The target is an MmcQ/YjbR family DNA-binding protein.

Target sequence: MDYSAVREHALGLPETREDFPFGPEARVFKVANKMFGLLSFTEWNGHTGVGRLNLKCNPTEALMLRDLFAAVIPGYHMNKTHWNSVMLDGTVPAPEIARMIDRSYGLVVKSLPRATRRGMELRWGEAALYR

Starting nanobody binder, numbered sequentially rather than by an antibody scheme: EVQLLESGGGLVQPGGSLRLSCAASGRADVLEMVGWFRQAPGKGREFVATINLKSGSTYYGDSVKGRFTISRDNSKNTAYLQMNSLRAEDTAVYYCAAVTFDIDEYWSSKWYEYWGQGTQVTVSS

This is the structural model for those sequences.
């Protein structure tokens, strides 16, 4: 998945909006005003213009993904226990990236205040939120 | 929307105390960290303090450590900055700032998503 495909996948999730609170070079994906993804460009392995996607992740899964993929590293700028950075260099399979996006989204929705979370569950169903 | 409103600024003598409040409204219950930055005339924004709203962990800039205390009341969506032993160099506009994720670089104003309009603190004889 490249930068464009990541953007399309994230924006396809229920009630997702994009925002640029850190300036035009950092694309933030939010649900209920809470960030679940940050998409930007970076230098990686001597190449410029590589997509970097920061995603929330369960701590145990975060460590496993970093062991499996060289392009998955501790989250840039964010708490490194709960956030990974995924370099969009072609080495991480597209289904894995899509799954990581879906899981980040689901973790953030589960963390929402109960009334907000329940409202979303009633509107969309749990299967659509927690893929 | 998240909106932040600072209060409690004013004029105080050296050695005095003030307590600043930052009331969050709207979708404030999604916030994970709330902090304070300050800006004196002709200077950039300086990190003062931040608190993780879930863990209660607190972080302070070197110039205020031991004199200022950050706290929160999650039931009121309000963060507080208790400022003791105030000095002339503490004179600044104090800004509340907040974010919906746990920042690693909590001292950098670059990574805070929401900002208040500021409250003036003046320390003068």
């Amino acid at each position: 998945m490249d930068y464009s495909a990541v953007r399309e996948h994230a924006l396809g999730l229920p009630e997702t909006r994009e925002d640029f609170p850190f300036g035009p070079e950092a694309r933030v994906f939010k649900v209920a005003n809470k960030m679940f993804g940050l998409l930007s460009f970076t230098e990686w392995n001597g190449h410029t213009g590589v997509g970097r996607l920061n995603l929330k992740c369960n701590p145990t899964e975060a460590l496993m993904l970093r062991d499996l993929f060289a392009a998955v590293i501790p989250g840039y700028h964010m708490n490194k226990t709960h956030w990974n950075s995924v370099m969009l260099d072609g080495t991480v399979p597209a289904p894995e990236i899509a799954r990581m996006i879906d899981r980040s989204y689901g973790l953030v929705v589960k963390s929402l205040p109960r009334a907000t979370r329940r409202g979303m569950e009633l509107r969309w169903g749990e299967a659509a939120l927690y893929r | 929307e998240v909106q932040l409103l600072e209060s409690g600024g004013g004029l105080v003598q050296p050695g005095g105390s003030l307590r600043l409040s930052c009331a969050a409204s709207g979708r404030a219950d999604v916030l994970e960290m709330v902090g304070w930055f300050r800006q004196a005339p002709g200077k950039g924004r300086e990190f003062v303090a931040t608190i993780n709203l879930k863990s209660g962990s607190t972080y302070y800039g070197d110039s205020v450590k031991g004199r200022f205390t950050i706290s929160r009341d999650n039931s009121k969506n309000t963060a507080y900055l208790q400022m003791n032993s105030l000095r002339a160099e503490d004179t600044a506009v104090y800004y509340c700032a907040a974010v919906t994720f746990d920042i690693d670089e909590y001292w950098s104003s670059k990574w805070y998503e929401y900002w208040g309009q500021g409250t003036q603190v003046t320390v003068s004889s």

All structures and binding changes described here are computed predictions, not laboratory measurements.

## Trial 1: position 103

With phenylalanine in place of the binder's Ile103, predicted binding comes out about equal to that of the starting design, which remains the reference. The isoleucine, in CDR3, only grazes target His77 and Asn79. The ring rests against target Met78, but binder Asp104 stops packing on His77 and Met78, so gain and loss may cancel.

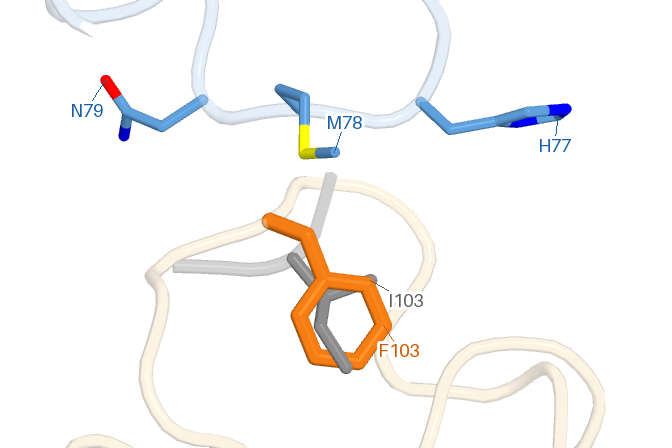
Phenylalanine in place of Ile103 near His77, Met78 and Asn79, with the old side chain gray, the new one orange and target residues blue. These views use one predicted model apiece and draw its polar contacts as dashes; only those that persist from model to model count as bonds in the text.

## Trial 2: positions 27, 100 and 111

Threonine in place of Arg27, with leucine in place of both Thr100 and Trp111, likely makes a far looser binder than the reference. No reliable pose emerges. In the reference, CDR1's Arg27 hydrogen-bonds to target Thr116, while in CDR3, Thr100 contacts target Lys34 and the Met35 backbone, and Trp111 lies against target Phe22 and His77. The loss cannot be assigned to any one mutation.

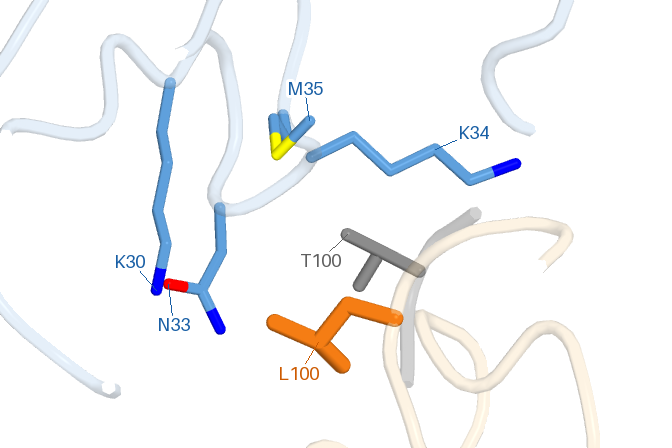
Leucine in place of Thr100, with target Lys30, Asn33, Lys34 and Met35.

## Trial 3: position 111

In simulations of the complex, the variant with aspartate in place of Trp111 binds far less favorably than the reference. Again the pose is uncertain, but here a single mutation is responsible. A small, charged side chain presumably cannot replace the broad aromatic surface that tryptophan offers target Phe22 and His77.

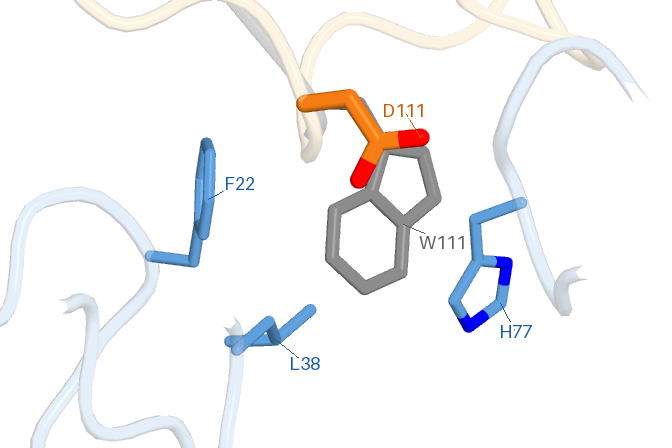
Aspartate in place of Trp111, laid onto the reference pose beside target Phe22, Leu38 and His77.

## Trial 4: position 104

With glutamate in place of Asp104, computed binding is about equal to the reference's, and the mutation is not kept. Either acid in this CDR3 position forms a salt bridge with target Lys80 and a backbone hydrogen bond with target His77. The longer one packs on Lys80 instead of His77, and some contacts elsewhere lapse. Preserving the charge appears to be enough.

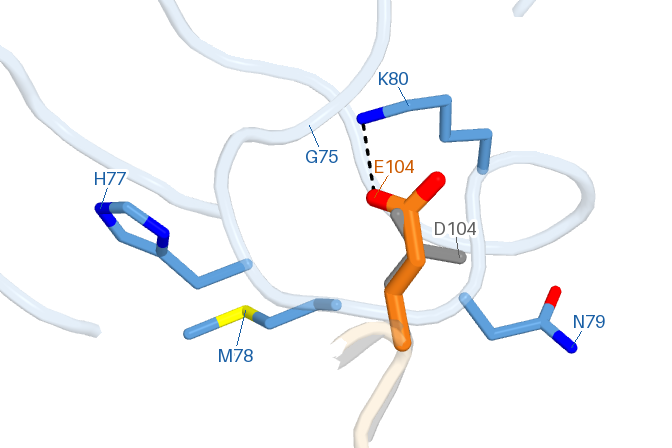
Glutamate in place of Asp104, with target His77, Met78, Asn79 and Lys80.

## Trial 5: positions 27 and 103

Tyrosine in place of Arg27, together with threonine in place of Ile103, is predicted to make a tighter binder, and this variant becomes the reference. The tyrosine gives up the hydrogen bond to target Thr116 and only brushes that residue and Asn33. The threonine adds a hydrogen bond to the backbone of target His77, which isoleucine's side chain cannot make. That bond is a plausible source of the gain, although neither mutation is tested alone.

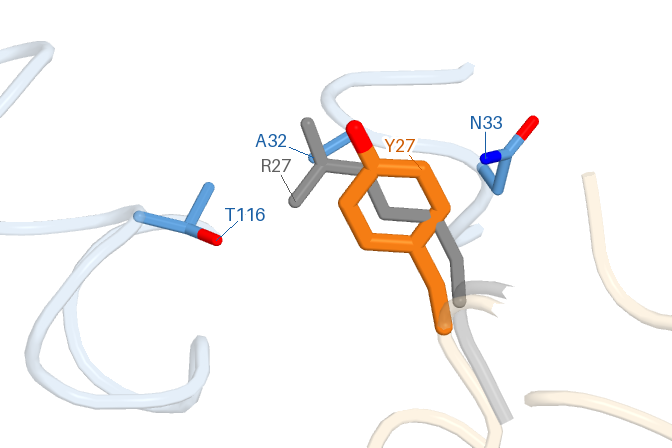
Tyrosine in place of Arg27, with target Ala32, Asn33 and Thr116.

## Trial 6: positions 100 and 111

The variant with tyrosine in place of Thr100 and asparagine in place of Trp111 binds far less favorably in simulation than the reference. It has no dependable pose. Removing tryptophan from target Phe22 and His77 could suffice, as in trial 3, so whether a bulky ring fits beside target Lys34 and Met35 stays unresolved.

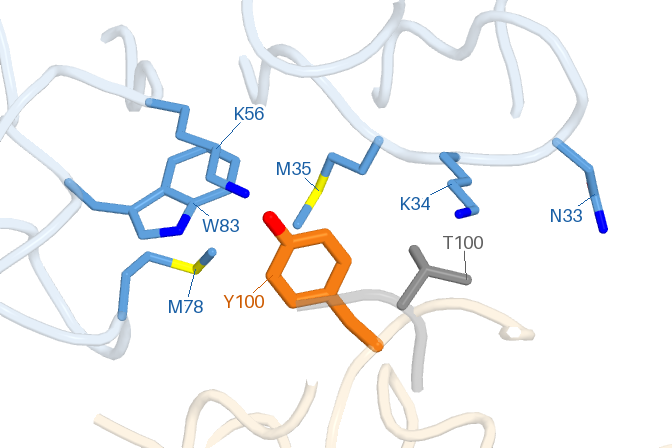
Tyrosine in place of Thr100, with target residues including Lys34, Met35, Met78 and Trp83.

## Trial 7: positions 101 and 102

With leucine in place of Phe101 and methionine in place of Asp102, modelled binding comes out far weaker than for the reference. Leucine still reaches target Met35, Met78 and Trp83, but misses Phe22, part of the same hydrophobic patch. Methionine keeps the backbone pairing with target Asn79 but loses the aspartate's side-chain hydrogen bond to it. Either CDR3 change could be costly.

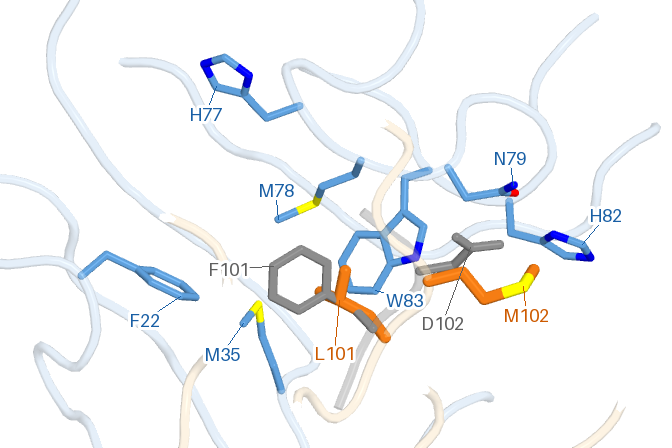
Leucine in place of Phe101 and methionine in place of Asp102, with target Phe22, Met35, Met78, Asn79 and Trp83.

## Trial 8: position 104

Tryptophan in place of Asp104 likely makes the binder looser than the reference. The ring packs against target Met78 and Lys80, but the salt bridge to that lysine disappears. Since glutamate is tolerated here, the missing negative charge is the probable cause.

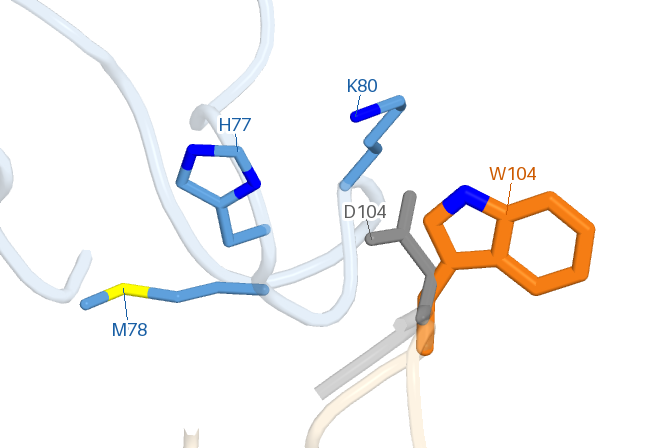
Tryptophan in place of Asp104, with target His77, Met78 and Lys80.

## Trial 9: positions 29 and 104

In the modelled complex, the variant with glutamate in place of Asp29 and glutamine in place of Asp104 binds less favorably than the reference. Position 29, in CDR1, stays against target Pro113. Glutamine contacts the target from His77 to Lys80 but, being neutral, forms no salt bridge. Binder Tyr114 also loses its hydrogen bond to target Lys30. The result fits a preference for an acid at 104 without isolating it.

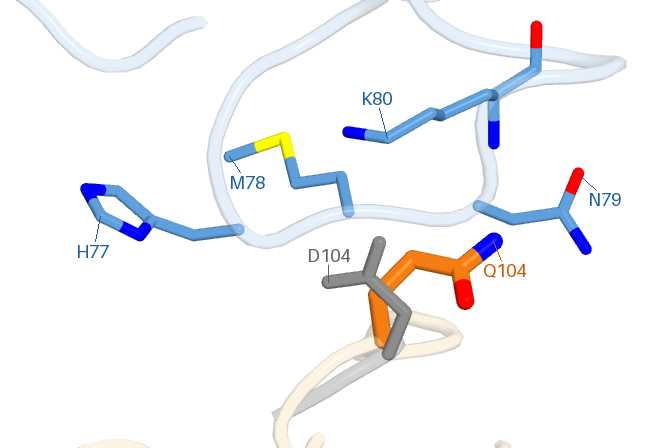
Glutamine in place of Asp104, with target His77, Met78, Asn79 and Lys80.

## Trial 10: position 32

With aspartate in place of Glu32, predicted binding roughly matches the reference, which stays unchanged. This CDR1 glutamate forms salt bridges with target Lys34 and Lys56, whereas the shorter acid reaches only Lys34. New backbone hydrogen bonds involving binder Val30 and Thr100 and target Lys34 may compensate.

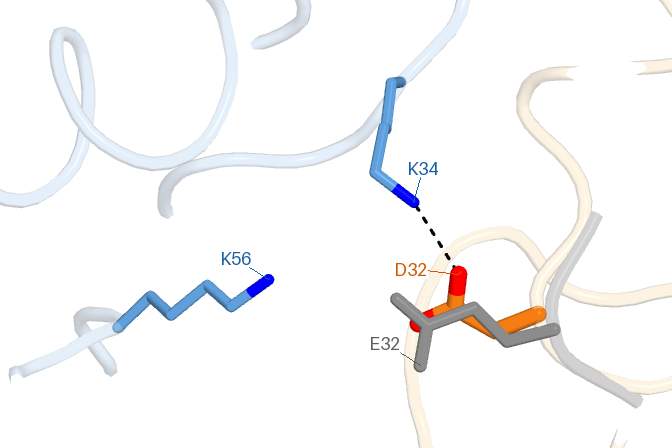
Aspartate in place of Glu32, with target Lys34 and Lys56.

## Trial 11: positions 29, 32 and 107

Phenylalanine in place of Asp29, aspartate in place of Glu32 and tyrosine in place of Trp107 likely make a tighter binder, and all three enter the reference. Phenylalanine packs on target Pro113 as aspartate did, but an aromatic face generally suits a proline ring better. Asp32 keeps the salt bridge to target Lys34 and changed little on its own. Position 107, in CDR3, has no persistent target contact before or after. Phe29 is thus the most plausible contributor, though its effect is not isolated.

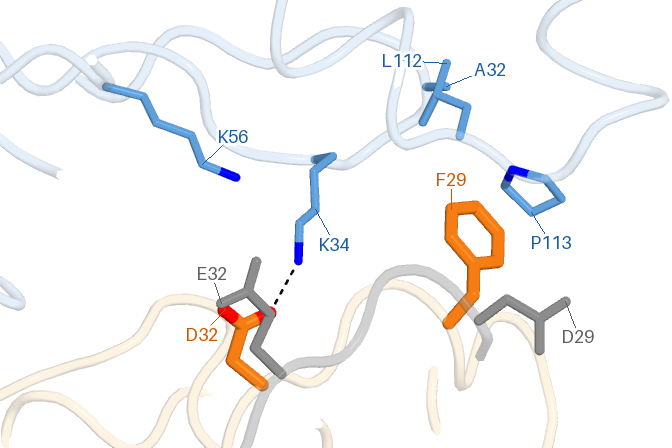
Phenylalanine in place of Asp29 and aspartate in place of Glu32, with target Lys34, Lys56, Leu112 and Pro113.

## Trial 12: positions 32, 101 and 113

Simulated with the target, the variant with serine in place of Asp32, tyrosine in place of Phe101 and aspartate in place of Glu113 binds far less favorably than the reference. No trustworthy pose is found, so explanations are tentative. Serine removes the charge facing target Lys34, and tyrosine brings a hydroxyl to the hydrophobic patch. The shorter acid at 113, in CDR3, may struggle to keep glutamate's salt bridge with target Lys30 and its packing on Pro21.

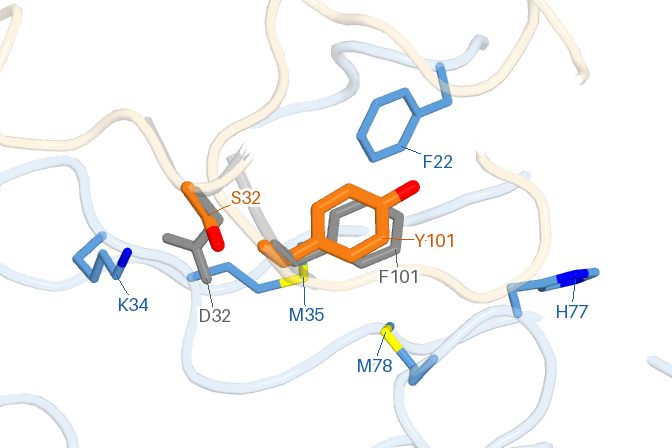
Tyrosine in place of Phe101 and serine in place of Asp32, laid onto the reference pose with target Phe22, Lys34, Met35 and Met78.

## Trial 13: positions 29 and 105

With valine in place of Phe29 and aspartate in place of Glu105, computed binding comes out weaker than for the reference. Valine lies against target Asn33 rather than Pro113, which binder Val30 now touches instead. Aspartate at 105, in CDR3, preserves glutamate's hydrogen bond and packing with target His77. The lost ring is the more visible change, but the shorter acid may also contribute.

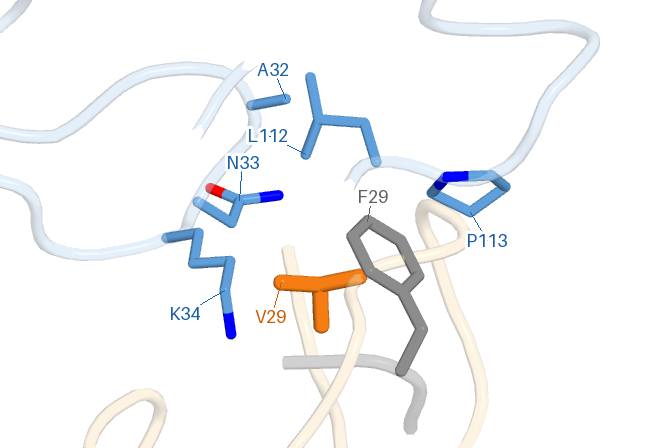
Valine in place of Phe29, with target Asn33, Lys34, Leu112 and Pro113.

## Trial 14: position 27

Serine in place of Tyr27 is expected to make the binder tighter, and this variant becomes the reference. The tyrosine had settled against target Asn33, whereas serine makes no lasting target contact. Meanwhile binder Phe29 gains packing on target Leu112, and binder Tyr114 hydrogen-bonds to Asn33. The benefit therefore seems indirect, with a smaller side chain letting other residues fit better.

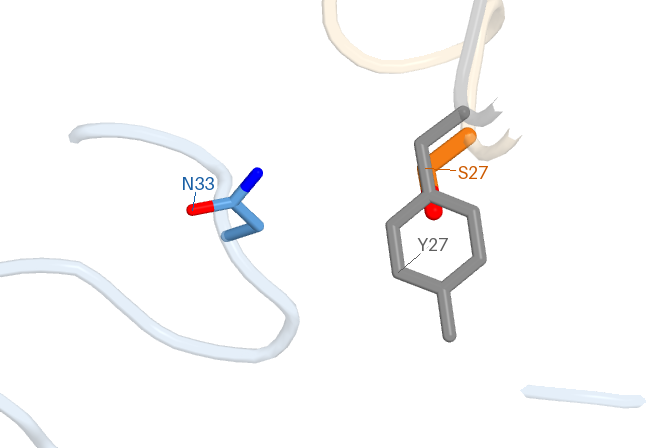
Serine in place of Tyr27, beside target Asn33.

## Trial 15: position 103

In simulations, the variant with glutamine in place of Thr103 binds far less favorably than the reference. Glutamine only skims target His77, Met78 and Asn79, and the hydrogen bond to the His77 backbone is gone, as are the contacts gained in trial 14. Polarity alone seems insufficient, and threonine's short reach probably positions its hydroxyl well.

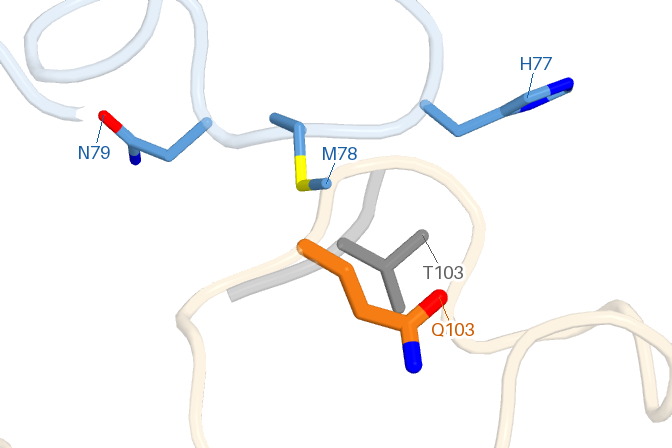
Glutamine in place of Thr103, with target His77, Met78 and Asn79.

## Trial 16: position 102

With tyrosine in place of Asp102, predicted binding is far weaker than for the reference. The backbone pairing with target Asn79 survives, but the side-chain hydrogen bond and packing do not. Methionine also lost that bond in trial 7, which suggests that the asparagine's amide needs a compact hydrogen-bond acceptor.

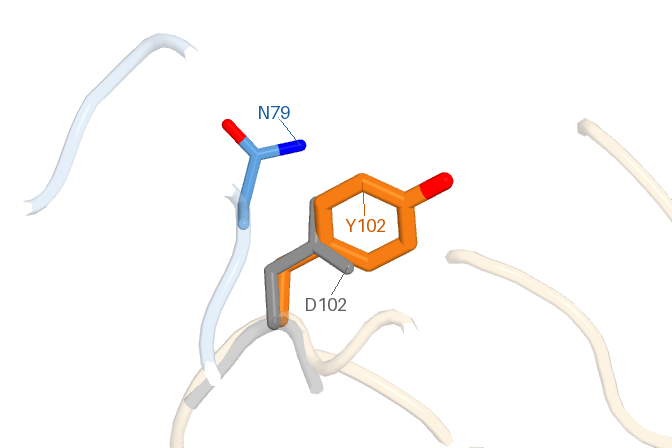
Tyrosine in place of Asp102, beside target Asn79.

## Trial 17: position 105

Methionine in place of Glu105 likely makes a far looser binder than the reference. It still lies against target His77 but no longer hydrogen-bonds to it, and binder Phe29 leaves target Leu112. The histidine apparently needs a polar partner here as well as packing.

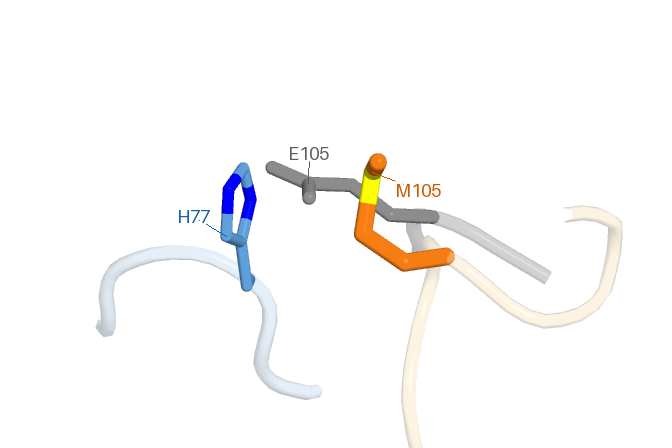
Methionine in place of Glu105, beside target His77.

## Trial 18: position 110

In the simulated complex, the variant with aspartate in place of Lys110 binds far less favorably than the reference. Both side chains merely graze target Phe22, so the direct contacts do not explain the result. Reversing a charge within the already acidic CDR3 might disturb the loop's shape.

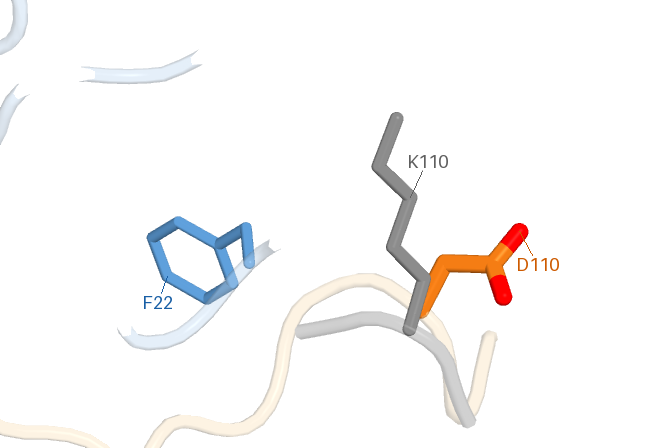
Aspartate in place of Lys110, beside target Phe22.

## The final design

The best design is that of trial 14, which differs from the start by Ser27, Phe29, Asp32, Thr103 and Tyr107. It is predicted to bind far more favorably than the starting nanobody, with a confidently modelled interface.

Final sequence: EVQLLESGGGLVQPGGSLRLSCAASGSAFVLDMVGWFRQAPGKGREFVATINLKSGSTYYGDSVKGRFTISRDNSKNTAYLQMNSLRAEDTAVYYCAAVTFDTDEYYSSKWYEYWGQGTQVTVSS

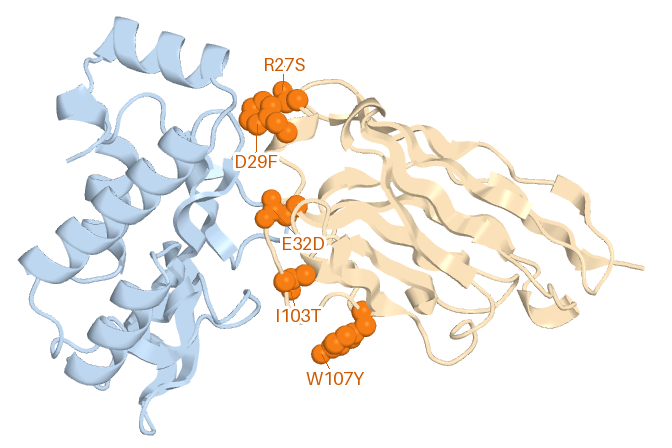
The final complex, with the target pale blue, the binder pale orange and side chains that differ from the start as orange spheres.

## What the target wants

The predictions favor a binder whose CDR3 sets aromatic side chains against the target's hydrophobic surface: Phe101 on Phe22, Met35 and Met78, and Trp111 on Phe22 and His77. Every variant that replaces either fares far worse, although only Trp111 is tested alone.

Beside these, the target loop from His77 to Lys80 calls for specific polar partners. The favored binder residues are aspartate at 102 for Asn79, threonine at 103 for the His77 backbone, either acid at 104 for Lys80, and glutamate at 105 for His77. Acids at binder positions 32 and 113 pair with target Lys34 and Lys30, though neither is removed in isolation. In CDR1, the models favor a small residue at 27 and, less certainly, an aromatic ring at 29 against target Leu112 and Pro113.

The changes to avoid, on these predictions, are shrinking the aromatic residues, trading the hydrogen bonds and salt bridge at positions 102 to 105 for neutral bulk, and reversing the charge of binder Lys110, which matters despite its scant contact with the target.